Q: The target is a bacterial DUF3795 domain-containing protein: MVFERKNPSFALCGLNCCLCPRFNTEGSSRCPGCGGPGFTVVHPTCAVATCNTKHDSVEYCFQCSEYPCKKYQEESDRDSFISYKCVKRNFDEAKRDLARYESELALRYSILKLLLERYNDGKSKGLYCLVANDMPMDELPALIERIKEIPDGIDGKEKAKRVRQEIVALEKKLGIEFKLRK

The starting design is a 72-residue minibinder: MESSKERLRKFLKDHHHYFFGKSDGSGSSSADEAFTVETITESFLDYANSIDEEDYDREELEEIVAEYKAAL

This is the structural model for those sequences.
Amino acid sequence: MVFERKNPSFALCGLNCCLCPRFNTEGSSRCPGCGGPGFTVVHPTCAVATCNTKHDSVEYCFQCSEYPCKKYQEESDRDSFISYKCVKRNFDEAKRDLARYESELALRYSILKLLLERYNDGKSKGLYCLVANDMPMDELPALIERIKEIPDGIDGKEKAKRVRQEIVALEKKLGIEFKLRK
Amino acid sequence: MESSKERLRKFLKDHHHYFFGKSDGSGSSSADEAFTVETITESFLDYANSIDEEDYDREELEEIVAEYKAAL
């Protein structure tokens, strides 16, 4: 059975797939995003995808005539490789203006790529994915300005340490925690 | 306190279907080749480092992943 979507970067269920550690993995184990090429080879089928193929095959659950259905009536209290904390936010914003949401998601992804390419110590991918996904959009520019002040000439471990210090400062300022829920 | 080894074994059980869901004799597939001991260990480290900053011994973790995979 073929499950294909137009925009694998932003999941049927409201997760930002392009900000997932599995999407940002090199090699054949990489997840291509929800409904992307080869998705069913590397990712198990989920109940939301199964429901979608039996309904109108909408691109996003917020476009279904039954939304918010039973699957969305309670907030998830557990995370997996990527946090579900922001799904309601993502759908509310996408429902209001999908094109703008897609532009903002592309910006979050470009910030994540910057962090992984220039500030990664080999141990920070999970944290950087969380930050890119969970950070309020209006706080991202200031974070990036501070990160770019870190000297290019120091080693990658020290760069990552300084990025982590900026993230911790932001956690304190915003009263949030960049961690997956157990 | 949960040790790093206990955390890994729980991770493997929680994500069993993700990594090994087609391992029950389904034959050769791209998924079987994609989820090696090394890639599964990397996935655990991405997860674990998002909840703490502990230093993990990759070789010890790979031994546990290999044992888990061999026992399937």
């Amino acid at each position: 059975m073929v499950f294909e979507r137009k925009n694998p970067s932003f999941a049927l269920c409201g997760l930002n797939c392009c900000l997932c550690p599995r999407f940002n993995t090199e090699g054949s184990s990489r997840c291509p995003g929800c409904g992307g090429p080869g998705f069913t080879v590397v990712h198990p089928t989920c109940a939301v995808a199964t429901c979608n193929t039996k309904h109108d095959s909408v691109e996003y659950c917020f476009q279904c005539s039954e939304y918010p259905c039973k699957k969305y009536q309670e907030e998830s209290d557990r995370d997996s490789f990527i946090s579900y904390k922001c799904v309601k936010r993502n759908f509310d914003e996408a429902k209001r203006d999908l094109a703008r949401y897609e532009s903002e998601l592309a910006l979050r992804y470009s910030i994540l790529k910057l962090l992984l390419e220039r500030y990664n110590d080999g141990k920070s991918k999970g944290l950087y994915c969380l930050v890119a996904n969970d950070m309020p959009m209006d706080e991202l520019p200031a974070l990036i300005e501070r990160i770019k002040e870190i000297p290019d000439g120091i080693d990658g471990k020290e760069k990552a340490k300084r990025v982590r210090q900026e993230i911790v400062a932001l956690e304190k300022k915003l009263g949030i925690e960049f961690k997956l829920r157990k | 306190m949960e040790s790093s080894k206990e955390r890994l074994r729980k991770f493997l059980k929680d994500h069993h279907h993700y990594f090994f869901g087609k391992s029950d004799g389904s034959g050769s597939s791209s998924a079987d080749e994609a989820f090696t001991v090394e890639t599964i260990t990397e996935s655990f480290l991405d997860y674990a480092n998002s909840i703490d900053e502990e230093d993990y011994d990759r070789e010890e973790l790979e031994e546990i992943v290999a044992e888990y995979k061999a026992a399937l």

How does it sit on the target?

A: The structures and binding outcomes here are computational estimates, and none has been measured. In binder helix 1, F11, H15, Y18 and F19 gather around target F81, and Y18 also hydrogen-bonds to target R22. Helix 2 and the following loop lie against target S28, S29, V41 and V42. Helix 3 meets target R22, K123, K125, G126 and L180, with binder E42 and D46 forming salt bridges to that K125.

Q: Call the best design so far the incumbent, with each candidate made by mutating it. Tighter or looser binding after D46N?

A: Looser, by prediction. Binder D46 pairs with the positive charge of target K125. Asparagine is similar in size but neutral, so losing the salt bridge is a plausible cause, though this candidate cannot be placed reliably on the target.

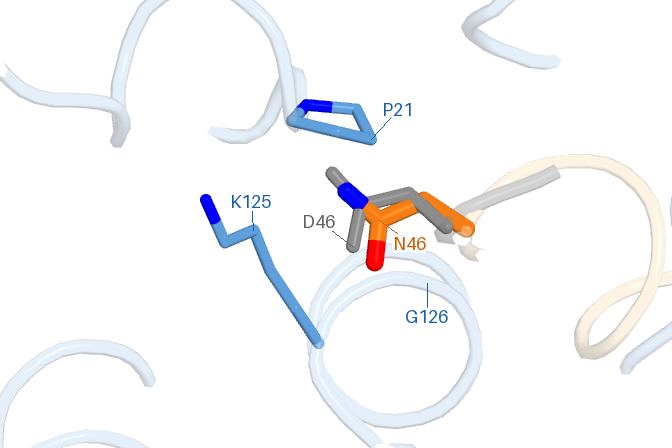
D46N near target P21, K125 and G126, with the old side chain gray, the new one orange and target residues blue. The close-ups each come from a single predicted structure, whose polar contacts are dashed; a bond that most other predictions lack is treated as absent in the text.

Q: Is the D46E variant a poorer binder than the incumbent?

A: Yes, it is predicted to be poorer, again with no dependable pose. Glutamate keeps the charge but is one carbon longer. Together, the two mutations suggest that the site beside target K125 needs both aspartate's charge and its short reach.

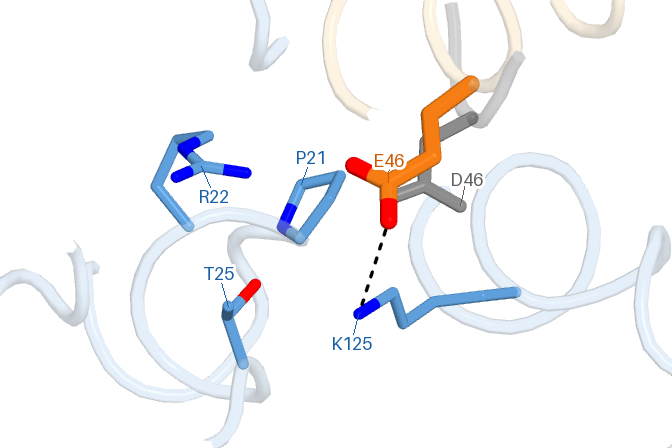
D46E near target P21, R22, T25 and K125.

Q: Can you tell me whether N49S damages the interface?

A: It likely benefits binding, and this candidate becomes the incumbent. In helix 3, N49 hydrogen-bonds to the backbone of target K123, whereas serine bonds to the backbone of target G126 and L127. Binder S50 also gains a hydrogen bond to target G126, and binder E2 a salt bridge to target K182. The shorter side chain may let the helix settle more snugly.

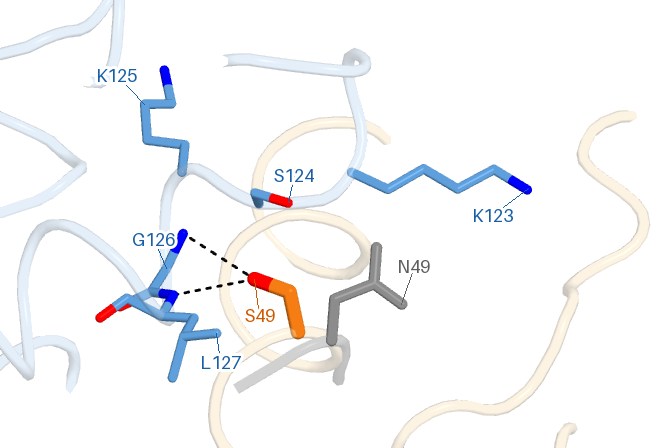
N49S beside the target stretch from K123 to L127.

Q: Tighter or looser after H15G?

A: Far looser in the predictions. H15, in helix 1, rests against target F81. Glycine removes the ring and tends to destabilize helices. Either effect could matter, but the new pose is too uncertain to tell.

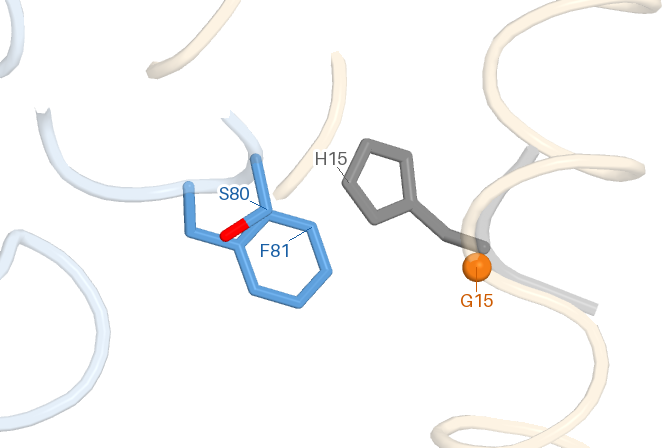
H15G near target S80 and F81.

Q: Is Y18R+Y47L a poorer binder than the incumbent?

A: Yes, it is modelled as much poorer. Binder Y18 bonds to target R22 and nestles among target H43, P44 and F81. Arginine instead bonds to the backbone of target D79 and lies along target S80 and F81. In helix 3, Y47 leans on target L180, while leucine only grazes target P21 and F81. The binder shifts and loses other contacts, including its salt bridge to target K182. Neither mutation can be blamed separately.

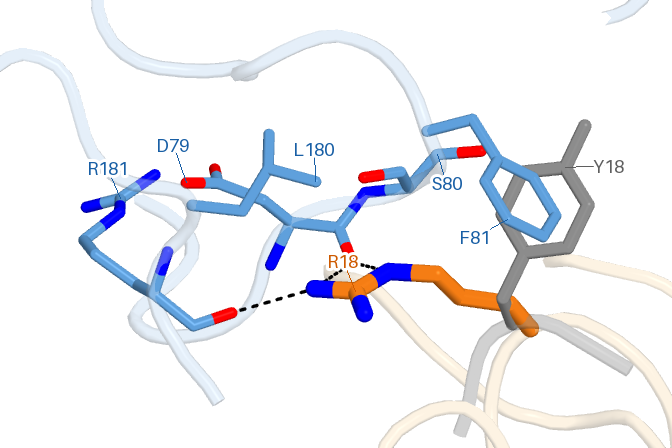
Y18R, with the old binder laid onto the new pose, near target D79, S80, F81, L180 and R181.

Q: Does H17M damage the interface?

A: No, binding likely holds, but without a gain the incumbent stays. In helix 1, H17 sits against target P44, which methionine merely brushes, so that contact seems to contribute little.

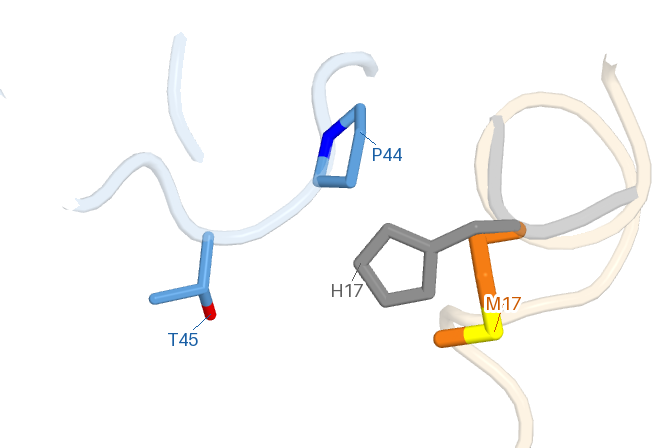
H17M near target P44 and T45.

Q: Tighter or looser binding after I51V?

A: Neither, really, as computed. Both side chains, in helix 3, only skim target K179, L180 and K182, which may be why trimming a carbon is tolerated. Binder K22 gains a hydrogen bond to the backbone of target T40 without evident benefit. I51 stays.

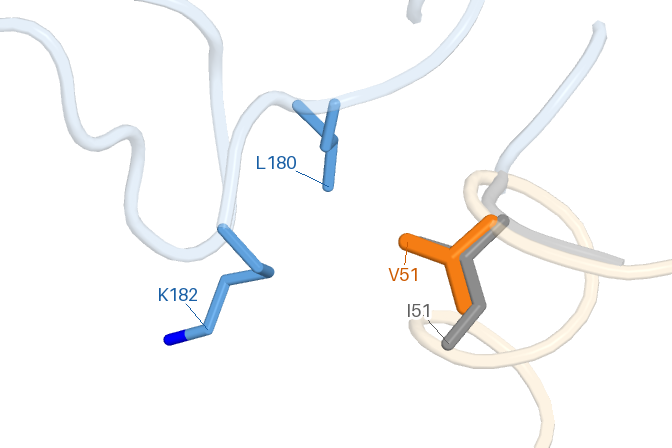
I51V near target L180 and K182.

Q: Is the D14E+Y18T variant a poorer binder?

A: Yes, far poorer by prediction, with no trustworthy pose. In the incumbent's helix 1, D14 forms a salt bridge with target R78, and Y18 spans target R22 and F81. Glutamate lengthens the acid, while threonine lacks tyrosine's ring and reach. Their effects cannot be separated here.

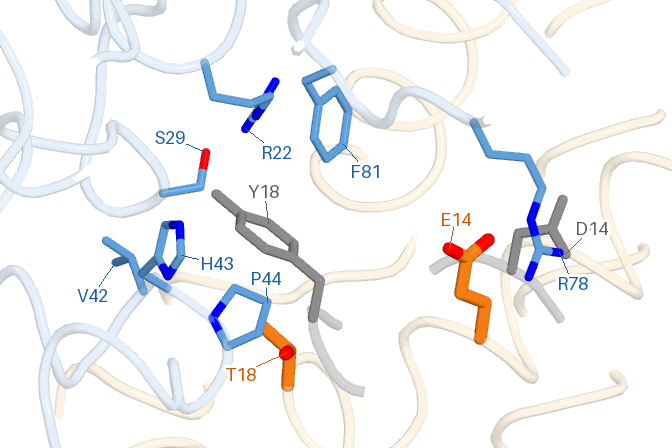
D14E+Y18T with target residues including R22, H43, P44, R78 and F81.

Q: Would Y18G alone damage the interface?

A: Yes, binding likely suffers greatly, and no clear placement emerges. Glycine has neither the ring that fits among target H43, P44 and F81 nor the hydroxyl to offer target R22, and it may also loosen the helix. Every candidate replacing Y18 fares badly, which points to tyrosine as an anchor.

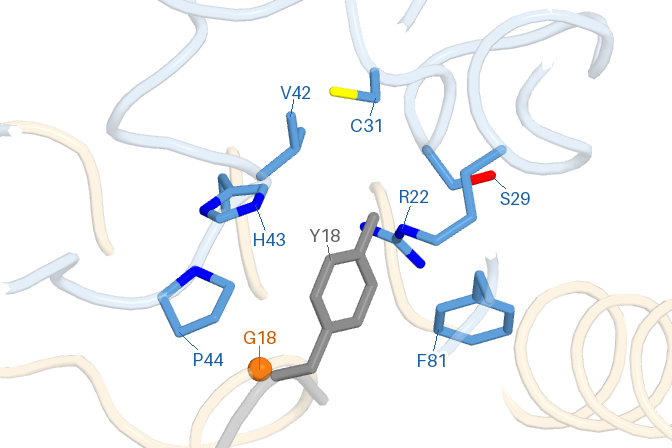
Y18G with target residues including R22, H43, P44 and F81.

Q: Tighter or looser after E2Q?

A: Neither is expected, so E2 stays. Its salt bridge to target K182 disappears, and glutamine finds no lasting partner. A charge pair at the binder's tip, probably mobile and exposed to water, may be worth little.

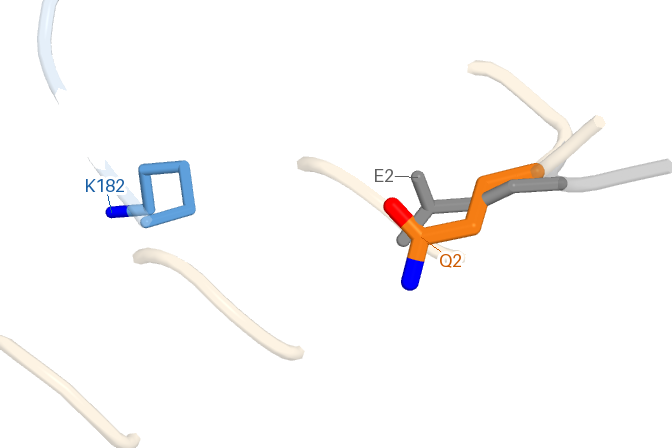
E2Q with target K182.

Q: Is S50A a poorer binder than the incumbent?

A: No, it is predicted to be better, and joins N49S in the incumbent. Serine's hydrogen bond to the backbone of target G126 gives way to alanine packing against that glycine. The packing and backbone hydrogen bond with target L180 persist, and binder I51 now rests on target K182. Alanine favors helices and has no hydroxyl to strip of water, which may suit this close approach of helix 3.

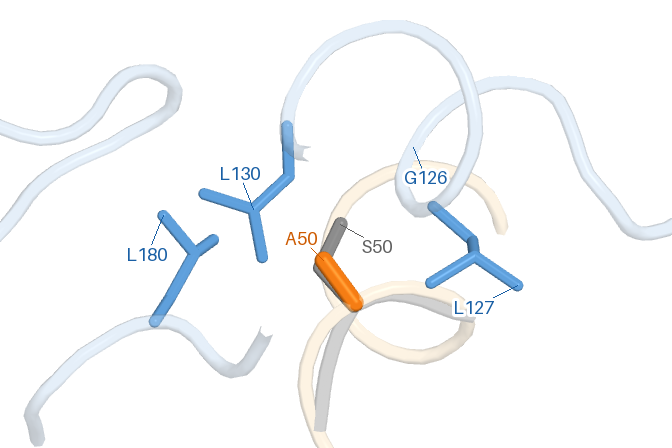
S50A near target G126, L127, L130 and L180.

Q: Can you tell me whether F19H+K22H harms the interface?

A: It likely benefits binding, and both mutations are carried forward. In helix 1, F19 touches target F81, while H19 has no stable contact. In the following loop, K22 lies against target H43 and P44, while H22 meets target V42 and P44 and hydrogen-bonds to the backbone of target V41.

Elsewhere, binder A34 trades contact with target S29 for a hydrogen bond to target S28, and binder S43 settles against target R22 and F81. Binder H15 loses a hydrogen bond to target S80, and binder Y18 its contact with target H43. The gain could come from either mutation or from the rearrangement as a whole.

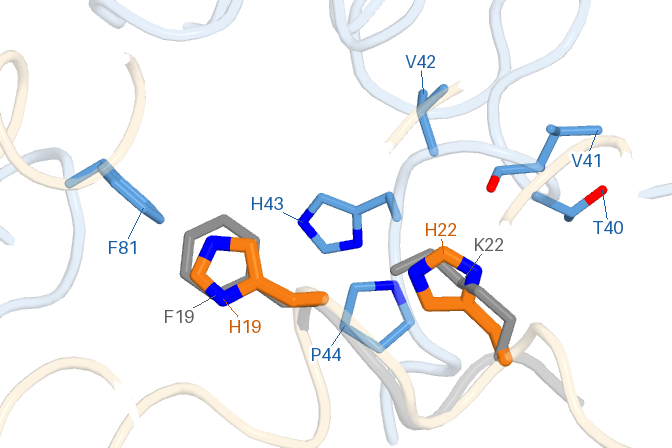
F19H+K22H with target T40 through P44 and F81.

Q: Tighter or looser binding after Y56F?

A: Looser, as modelled. Neither ring at this loop position keeps in touch with the target, so direct contacts do not explain it. Binder D46 stops packing against target R22, hinting at an indirect effect of removing the hydroxyl.

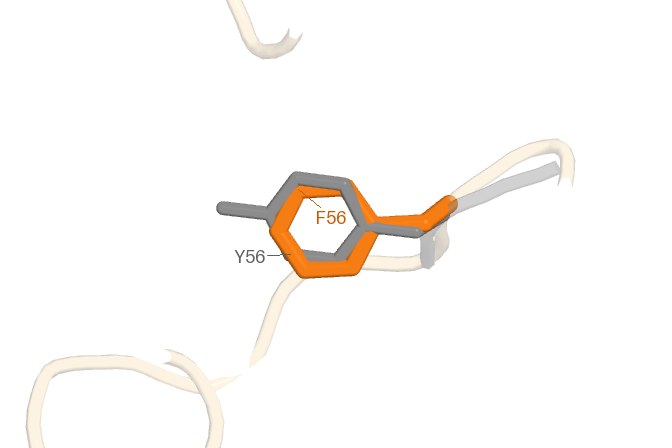
Y56F, with no target residue close enough to be drawn.

Q: Is the A31F variant a poorer binder?

A: No, it is computed to be equivalent, and is not kept. In helix 2, A31 hardly reaches target V41. Phenylalanine covers target V41 through P44, and binder S30 gains a hydrogen bond to that valine's backbone. However, binder H22 loses its hold on the same patch, so gains and losses may cancel.

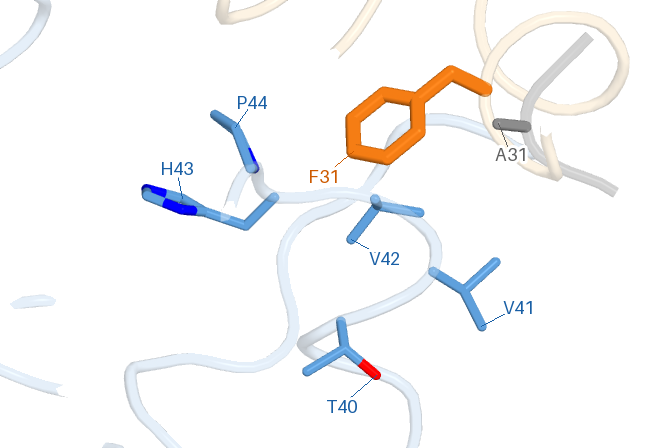
A31F beside target T40 through P44.

Q: Does F35H+Y56F damage the interface?

A: Yes, binding likely suffers. Binder loop residue F35 lies against target S29 and V42. Histidine keeps the former contact and hydrogen-bonds to the latter's backbone, while F56 still has no steady partner. Some contacts appear elsewhere, but binder Y18 and H22 lose their hydrogen bonds to target R22 and V41, respectively. Since Y56F is unfavorable alone, the effect of F35H is unclear.

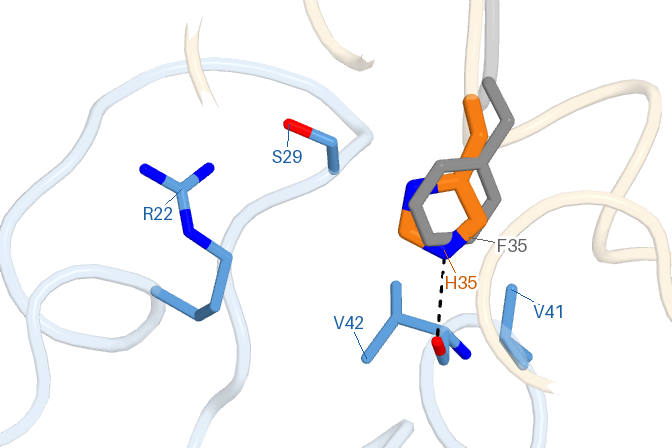
F35H near target R22, S29, V41 and V42.

Q: Which design comes out best overall?

A: The one carrying F19H+K22H+N49S+S50A, predicted to bind far better than the start, with a confidently modelled interface: MESSKERLRKFLKDHHHYHFGHSDGSGSSSADEAFTVETITESFLDYASAIDEEDYDREELEEIVAEYKAAL

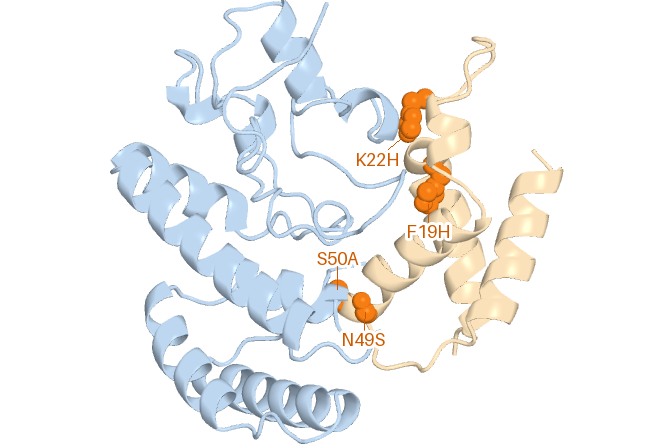
The final complex, with the target pale blue, the binder pale orange and the side chains changed by F19H+K22H+N49S+S50A as orange spheres.

Q: What does this target want from a binder?

A: The predictions favor rings around target F81, from binder F11, H15, Y18 and Y47, with the best evidence for H15 and for Y18, which also bonds to target R22. They favor aspartate at binder position 46, between target R22 and K125. Against target G126 and L127 they favor small side chains: serine at binder 49 to hydrogen-bond to the backbone, and alanine at 50 to pack closely. Histidines at binder 19 and 22 are favored as a pair, with H22 engaging target V41, V42 and P44.

They argue against glycine at binder 15 or 18, neutralizing or lengthening D46, and removing the hydroxyl of Y56, even though it lies away from the target. Extra bulk at binder 31 brings no predicted gain, apparently because it competes for a patch the binder already holds.